Researcher: How does an antibody grip a surface where arginine-rich loops adjoin hydrophobic helix faces, when burying charge means stripping away its water? That is the problem at this site on a GNAT family acetyltransferase from Sporolactobacillus terrae.

The target sequence: MIRSAIPSDILALKDLCTQLGYEEKEAAIKQRLHYILNNPDNGFFVYEAQSGCVCGWAHIFGKHFLEGVYAELGGIVVDHAHRRQGIGRQLLEACEHWAVQHSYSELRVRSGGTREQAHQFYLQLGYENIKWQKVFKRRLT

The starting antibody Fv: VH: QVQLQESGAGLVKPSETLSLTCGVAGGSMSGYYWSWIRQPPGKGLEWIGEIFLDGSAYYNPSLKSRVTISVDTSKSQFSLKLSSVTAADTAVYYCARDGDPSDLLNALLYWGQGTLVTVSS VL: DIQMTQSPSILSASVGDRVTITCRASQSISVGVAWYQQKPGKAPTLVIYDSKLLHSGVPSRFSGTESGTEFTLTISSLQPDDFATYYCQQPSTGQWTFGQGTKLEIK

Here is the predicted structure of the unmutated complex.
């Protein structure tokens, strides 16, 4: 079942982040989730299995620039043990629905340049490959 | 392009352990599941199991008691061990790149060339 | 567990023919199937994923369908390069399950 995330989902969400290779403190994830849930320009969905297990999440949010406005998919994660049950697709569809309900005319997904099969997946769903970017980072502390 | 190559002994004695390594070149192992598949001569394909870089592994229930898959990210390799082999384990063994945590792409996209392992008896 | 039954096991056809290979699941599945082509002595290669989506570089004469528990791979006009063995694959709960294969051979 797809539903909006609630604060009590935090331990399950921490575990799923660890599966992505991010070891984050519970307090940091709690703070980020509270920000997301209190921002009406963000949607955060979870998949809850019949067991009550939170076994996937997706994040969608609005981007507002002077030159344009669009929704962006922040990410989709499905628990290792619950893969291949259509959960990723249901989470993506929830994010697309959210974008339409919030009056966004386009949804963008950022996909790493080496993820060729992901690129073909989005093309087949009607997404358009619009640009390539390099990303640079500087630590400020 | 990602390239996969299986390596290991092509002949294993019955009751011993079959051991194979898959080397991954031309791309990062990060962010993907990695699978082993086998094919007995003249027969169909059988999925053995998969592993993610965090060490989480999942196995075909029919083989689970005898199989271990492991990963060595420093060498860009993942490995298969199959214990207590019999003639029924004679097959071509393939490694492959599987999907990712988004669960949007559930297919085996890149395959190694395959290596024949014969269990002598 | 969900089992995949492919039919036919062997299909004889000529260049230019339209052919259809069927894979039937023993019960409803929540994800689409993948289709693989395998030539003798070679590793399998992906043709179709998620039942209908054509893998990059695969000719447009290949297509896939699903209806209930039935999944098909169709080749609209056979070419010499298409003679191979084809496998469907679907996940059962927590694992991948292959059909037994369909050998497509020249008539």
């Amino acid at each position: 079942m797809i539903r909006s995330a609630i604060p009590s989902d935090i331990l399950a969400l921490k575990d799923l982040c660890t599966q992505l290779g991010y070891e984050e403190k519970e307090a940091a994830i709690k703070q980020r989730l509270h920000y997301i849930l209190n921002n009406p320009d963000n949607g955060f969905f979870v998949y809850e299995a019949q067991s009550g297990c939170v076994c996937g999440w997706a994040h969608i949010f609005g981007k507002h620039f002077l030159e344009g406005v669009y929704a962006e998919l922040g990410g989709i994660v499905v628990d290792h043990a619950h893969r291949r049950q259509g959960i990723g697709r249901q989470l993506l569809e929830a994010c697309e629905h959210w974008a339409v309900q919030h009056s966004y005319s386009e949804l963008r997904v950022r996909s790493g340049g080496t993820r060729e099969q992901a690129h073909q997946f989005y093309l087949q769903l009607g997404y358009e490959n619009i640009k390539w970017q390099k990303v640079f980072k500087r630590r400020l502390t | 392009q990602v390239q996969l190559q299986e390596s290991g002994a092509g002949l294993v004695k019955p009751s011993e352990t079959l051991s194979l390594t898959c080397g991954v070149a031309g791309g990062s192992m990060s962010g993907y599941y990695w699978s082993w598949i086998r094919q007995p001569p003249g027969k169909g394909l059988e999925w053995i199991g998969e592993i993610f870089l965090d060490g989480s592994a999942y196995y075909n229930p029919s083989l689970k008691s005898r199989v271990t898959i492991s990963v060595d990210t420093s060498k860009s390799q993942f490995s298969l061990k199959l214990s207590s082999v019999t003639a029924a384990d004679t097959a071509v063994y393939y490694c492959a790149r599987d999907g990712d945590p988004s669960d949007l792409l559930n297919a085996l996209l890149y395959w190694g060339q395959g290596t024949l392992v014969t269990v002598s008896s | 567990d969900i089992q995949m039954t492919q039919s036919p096991s062997i299909l004889s056809a000529s260049v230019g023919d339209r052919v259809t290979i069927t894979c039937r699941a023993s019960q409803s599945i929540s994800v689409g199937v993948a289709w693989y082509q395998q030539k003798p002595g070679k590793a399998p290669t992906l043709v179709i994923y998620d039942s209908k989506l054509l893998h990059s570089g695969v000719p447009s004469r290949f297509s896939g369908t699903e209806s209930g528990t039935e999944f098909t791979l169709t080749i609209s006009s056979l070419q010499p390069d298409d003679f191979a063995t084809y496998y469907c694959q679907q996940p059962s709960t927590g694992q991948w399950t292959f059909g037994q294969g369909t050998k497509l051979e020249i008539k």

Modeller: The structures and binding effects here, however plausible, are computed rather than measured. Numbering is sequential along each chain. Binder residues carry VH or VL, and the others are the target's. Each trial mutates the best design so far, the incumbent.

Researcher: In CDR-H3, VH Asp100 forms a salt bridge with Arg115, and VH Asp103 hydrogen-bonds to the backbone of Arg84, Ile87 and Gly88. How would you categorise VH D100E + VH D103N?

Modeller: As affinity-reducing, by prediction, so the start stays. VH Glu100 keeps the salt bridge, but VH Asn103 loses the bonds to Ile87 and Gly88. Backbone amides at the start of a helix suit a carboxylate, so its removal is the likelier cause, though neither mutation is isolated.

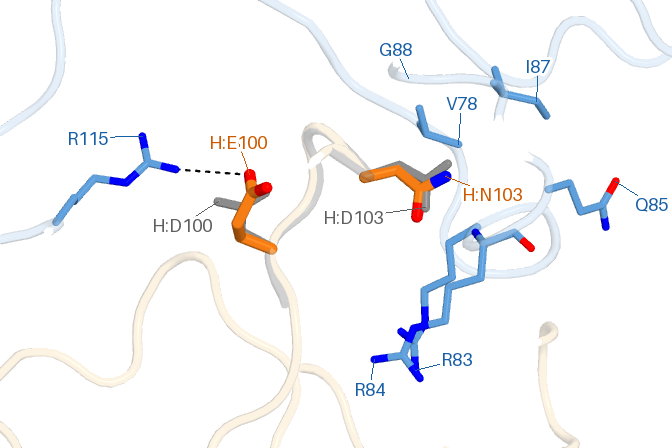
VH D100E + VH D103N near Arg84, Ile87, Gly88 and Arg115, with old side chains gray, new ones orange and target residues blue. These views use one predicted model apiece and draw its polar contacts as dashes; the text counts only contacts that most of the models share.

Researcher: VH Pro101 rests against Leu20 and shares a backbone hydrogen bond with Val78. Is binding diminished in VH P101A?

Modeller: No, predicted binding is about the same, and the incumbent stays. Alanine gives up Leu20 but keeps the Val78 bond, suggesting that the ring is dispensable.

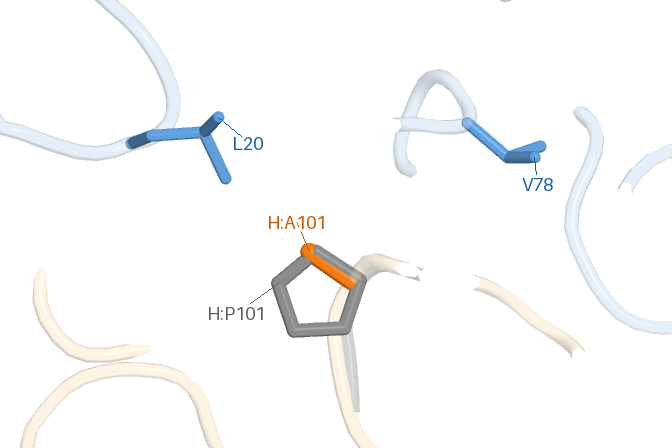
VH P101A beside Leu20 and Val78.

Researcher: VH Tyr33, in CDR-H1, hydrogen-bonds to His80 and lies against it and Arg83. How does VH Y33L change affinity?

Modeller: It is predicted to raise it, making this the incumbent. Leucine still touches His80, while the VH Gly31 backbone gains bonds to Gln19 and Arg83, and VH Phe52 reaches Gln19. A smaller side chain may let the loop settle closer, outweighing losses such as the salt bridge from VH Glu50 to Arg83.

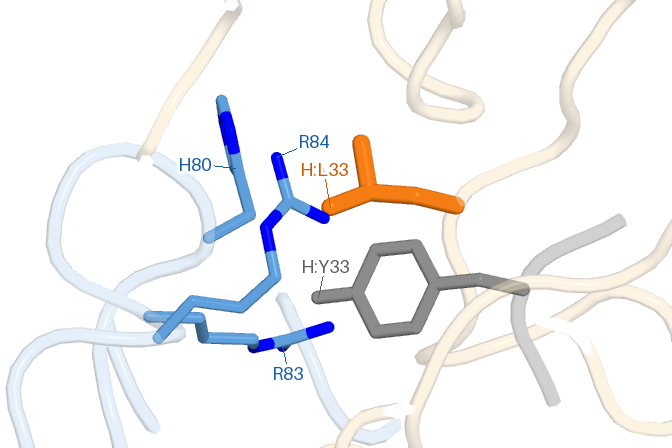
VH Y33L beside His80, Arg83 and Arg84.

Researcher: In CDR-H3, VH Asp98 pairs with Arg84, VH Leu104 nestles among Gly88, Arg89, Leu92 and Phe121, and VH Tyr110 has no steady partner. Framework VL Tyr49 touches Phe121. Might VH D98W + VH L104W + VH Y110L + VL Y49E bind more poorly?

Modeller: Yes, far poorer binding is expected, and the set is dropped. The variant cannot be placed reliably, so its contacts are unknown. A lost salt bridge, crowding and a charge beside Phe121 are all possible causes.

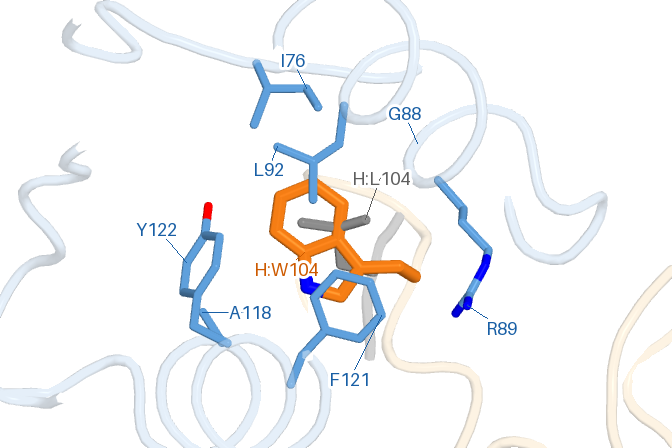
VH L104W with Gly88, Arg89, Leu92 and Phe121.

Researcher: VL Leu53, in CDR-L2, touches Phe121 and Gln124, and VH Pro101 still meets Leu20 and Val78. Which category fits VH P101A + VL L53F?

Modeller: Affinity-neutral in the model, so neither is kept. Alanine again holds only Val78, and phenylalanine touches Gln124 without Phe121. The larger ring seems to add little here.

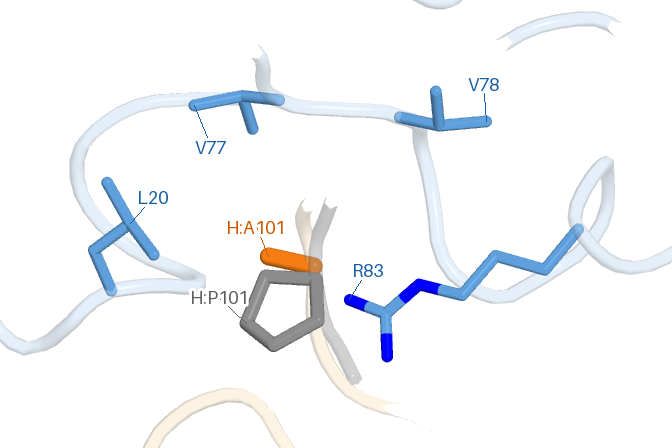
VH P101A near Leu20, Val77 and Val78.

Researcher: VH Leu105, in CDR-H3, currently touches Gln117. Does VH L105I diminish binding?

Modeller: No, computed binding is essentially unchanged, and the incumbent stands. Isoleucine adds Ala118 and Phe121, but those contacts bring no evident benefit.

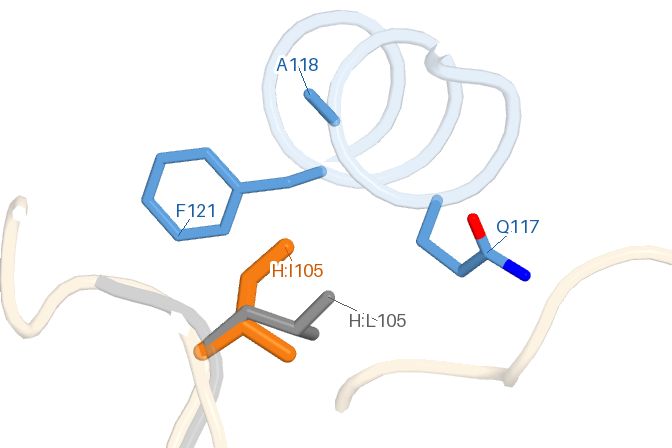
VH L105I beside Gln117, Ala118 and Phe121.

Researcher: VH Tyr58, in CDR-H2, hydrogen-bonds to His80 and touches Ala81. VH Gly99 grazes Arg83, VH Pro101 meets Leu20 and Val78, and VH Tyr110 lacks a partner. What does VH Y58T + VH G99A + VH P101L + VH Y110H do to affinity?

Modeller: It lowers predicted affinity, so the set is discarded. VH Leu101 adds Gln19, Val77 and His80, VH His110 bonds to Glu116, and VH Ala99 only brushes the target. However, VH Thr58 loses contact and the VH Gly31 bonds disappear. Those losses may outweigh the gains.

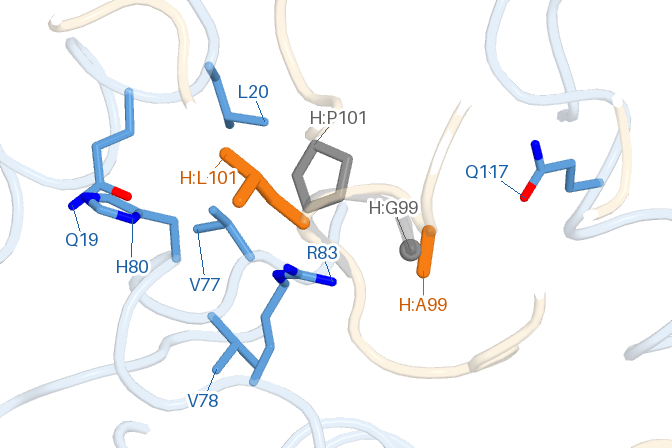
VH G99A + VH P101L near Gln19, Leu20, His80 and Arg83.

Researcher: VH Asn106, in CDR-H3, lies against Arg84. VL Thr93, in CDR-L3, bonds to Gln85 and the Arg83 backbone. Might VH N106Y + VL T93P bind less well?

Modeller: No, similar binding is expected, and neither is adopted. Tyrosine adds a bond to the Gly86 backbone, while proline touches Gln85 without threonine's bonds. The changes may cancel.

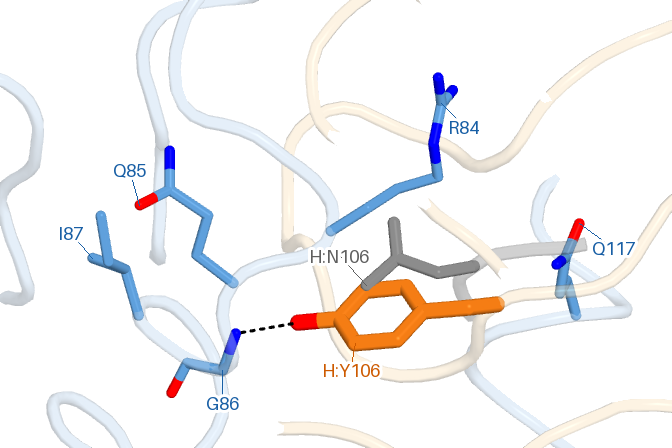
VH N106Y beside Arg84, Gln85 and Gly86.

Researcher: VH Asp98 pairs with Arg84, VH Pro101 meets Leu20 and Val78, VH Leu105 touches Gln117, and VL Thr93 bonds to Arg83 and Gln85. Categorise VH D98E + VH P101A + VH L105I + VL T93S.

Modeller: Affinity-enhancing, as modelled, and all four enter the incumbent. VH Glu98 keeps the salt bridge, VH Ala101 keeps Val78, VH Ile105 adds Phe121, and VL Ser93 merely grazes Arg84. The alanine and isoleucine were each neutral alone, so the gain may come from the other mutations or from the combination. The contacts don't settle which.

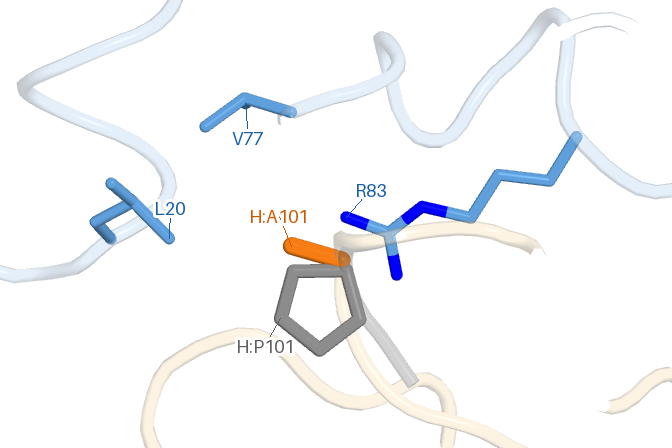
VH P101A near Leu20, Val77 and Arg83.

Researcher: VH Ala101 holds Val78 through its backbone alone. Is binding diminished in VH A101G?

Modeller: Yes, predicted binding is diminished, so alanine stays. The Val78 bond survives, but VH Glu98 switches from Arg84 to Arg83, and VH Tyr110 leaves Gln117. Glycine probably loosens a loop that proline or alanine restrains.

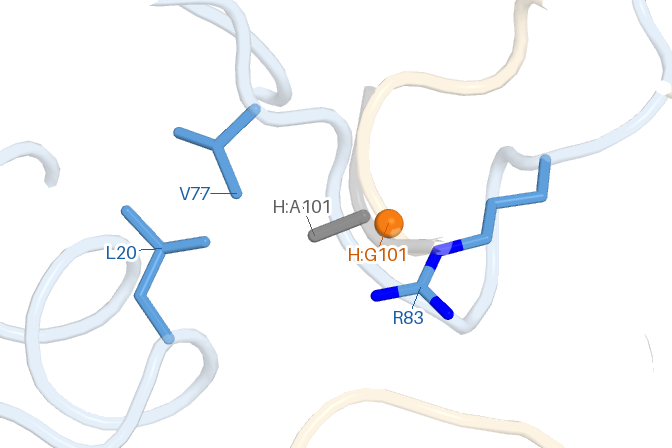
VH A101G near Leu20, Val77 and Arg83.

Researcher: VL Val33, in CDR-L1, makes no lasting target contact, and VL Leu53 touches Phe121 and Gln124. How does VL V33P + VL L53F change affinity?

Modeller: It raises computed affinity, and both join the incumbent. Phenylalanine extends to Leu125, while proline stays off the target. Elsewhere, VH Leu104 regains Arg89 and VL Pro91 regains Arg84. Either direct packing or a shift in the loops could be responsible.

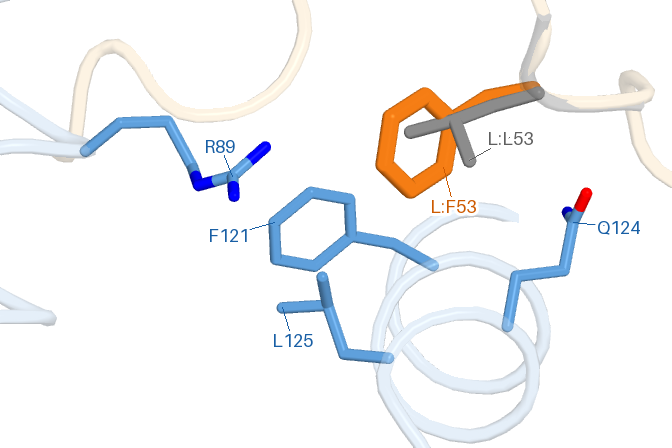
VL L53F beside Phe121, Gln124 and Leu125.

Researcher: VL Phe53 now covers Phe121, Gln124 and Leu125. Might the reversal, VL F53L, bind more poorly?

Modeller: No, binding is expected to be similar, and the incumbent keeps phenylalanine. Leucine reaches the same residues. That points to VL V33P as the source of the preceding gain, perhaps through loop shape.

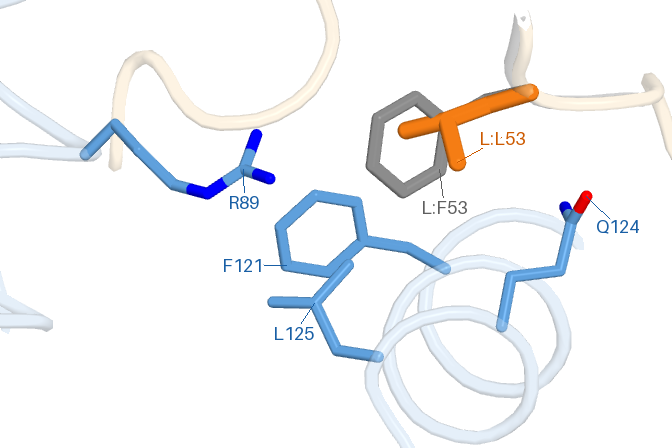
VL F53L beside Phe121, Gln124 and Leu125.

Researcher: VL Ser92, in CDR-L3, only brushes Arg84. How would you categorise VL S92G?

Modeller: As affinity-neutral in the prediction, so serine stays. Glycine makes the same glancing contact, suggesting that this side chain contributes little.

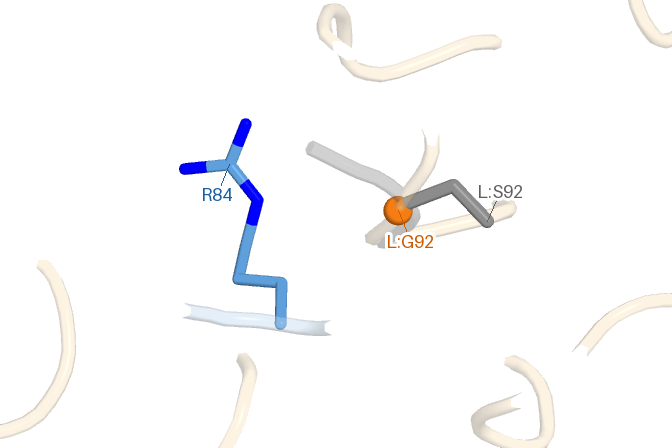
VL S92G beside Arg84.

Researcher: VH Leu33 touches His80, VH Glu98 pairs with Arg84, VH Ala101 bonds to Val78, and VL Phe53 covers Phe121, Gln124 and Leu125. Does VH L33E + VH E98D + VH A101G + VL F53L diminish binding?

Modeller: Yes, greatly in the model, and the incumbent holds. VH Glu33 forms salt bridges with Arg83 and Arg84 but leaves His80, which also loses its bond from VH Asp54. VH Asp98 and VH Gly101 keep their partners, while VL Leu53 misses Leu125. Glycine was already unfavorable alone, and disturbing the His80 contacts may compound that despite the added charge pairs.

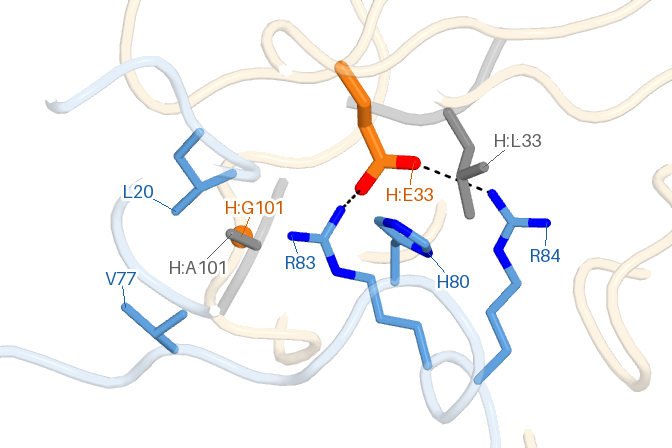
VH L33E + VH A101G near Leu20, His80, Arg83 and Arg84.

Researcher: VH Asp54, in CDR-H2, bonds to His80, and VH Leu104 sits among Gly88, Arg89, Leu92 and Phe121. VH Ala101 holds Val78, and VL Phe53 covers Phe121, Gln124 and Leu125. How does VH D54E + VH A101F + VH L104F + VL F53L affect affinity?

Modeller: It sharply lowers predicted affinity, so none is kept. VH Phe101 reaches Leu20, and VH Phe104 trades Arg89 for Ile76 and Tyr122. VH Glu54 loses His80, VL Leu53 loses Leu125, and VH Asp100 parts from Arg115. The rings may displace CDR-H3, though no single mutation can be blamed.

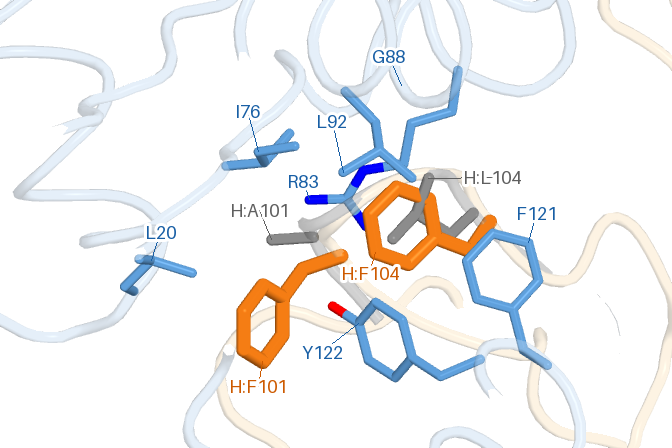
VH A101F + VH L104F near Leu20, Ile76, Leu92 and Phe121.

Researcher: VH Tyr58 bonds to His80 and touches Ala81. VL Pro91, in CDR-L3, lies against Arg84 and bonds to it through its own backbone. Might VH Y58L + VL P91D bind more poorly?

Modeller: Yes, poorer binding is expected, and the pair is dropped. Aspartate gains a salt bridge with Arg84, but leucine loses contact and VH Asp54 releases His80. Both trials replacing VH Tyr58 fare worse, suggesting that it matters, although neither isolates it.

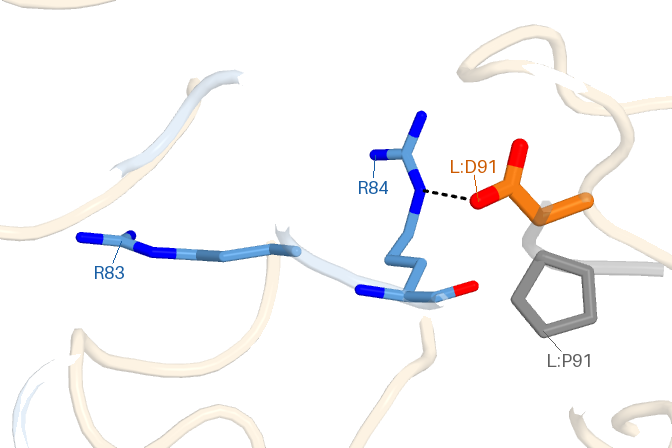
VL P91D beside Arg83 and Arg84.

Researcher: Which design is best overall?

Modeller: The one carrying VH Y33L + VH D98E + VH P101A + VH L105I + VL V33P + VL L53F + VL T93S. It is predicted to bind far better than the start, with a confidently modelled interface.

Its sequence: VH: QVQLQESGAGLVKPSETLSLTCGVAGGSMSGYLWSWIRQPPGKGLEWIGEIFLDGSAYYNPSLKSRVTISVDTSKSQFSLKLSSVTAADTAVYYCAREGDASDLINALLYWGQGTLVTVSS VL: DIQMTQSPSILSASVGDRVTITCRASQSISVGPAWYQQKPGKAPTLVIYDSKFLHSGVPSRFSGTESGTEFTLTISSLQPDDFATYYCQQPSSGQWTFGQGTKLEIK

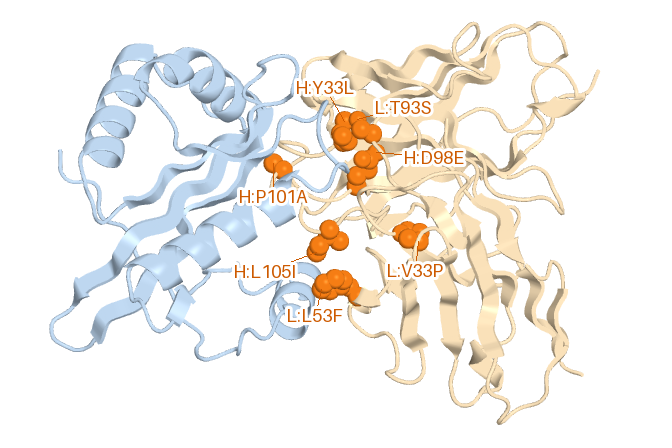
The final complex, with the target pale blue, the binder pale orange and side chains that differ from the start as orange spheres.

Researcher: What does this target want from a binder?

Modeller: The predictions favor well-placed carboxylates: VH Asp103 at the Ile87 and Gly88 backbone, VH Glu50 and VH Glu98 at Arg84, VH Asp100 at Arg115, and VL Asp50 at Arg89. Around His80, they favor leucine at VH 33, alongside VH Asp54 and VH Tyr58. Around Phe121, they favor aliphatic side chains at VH 104 and VH 105, with VL Tyr49 and either leucine or phenylalanine at VL 53. Several of these preferences rest on contacts or combined mutations alone.

Loop shape appears to matter too, with alanine or proline favored at VH 101 and proline at VL 33. The predictions argue against glycine at VH 101 and, less certainly, against large rings at VH 101 or VH 104, a neutral VH 103, and extra salt bridges that come at the expense of the His80 contacts.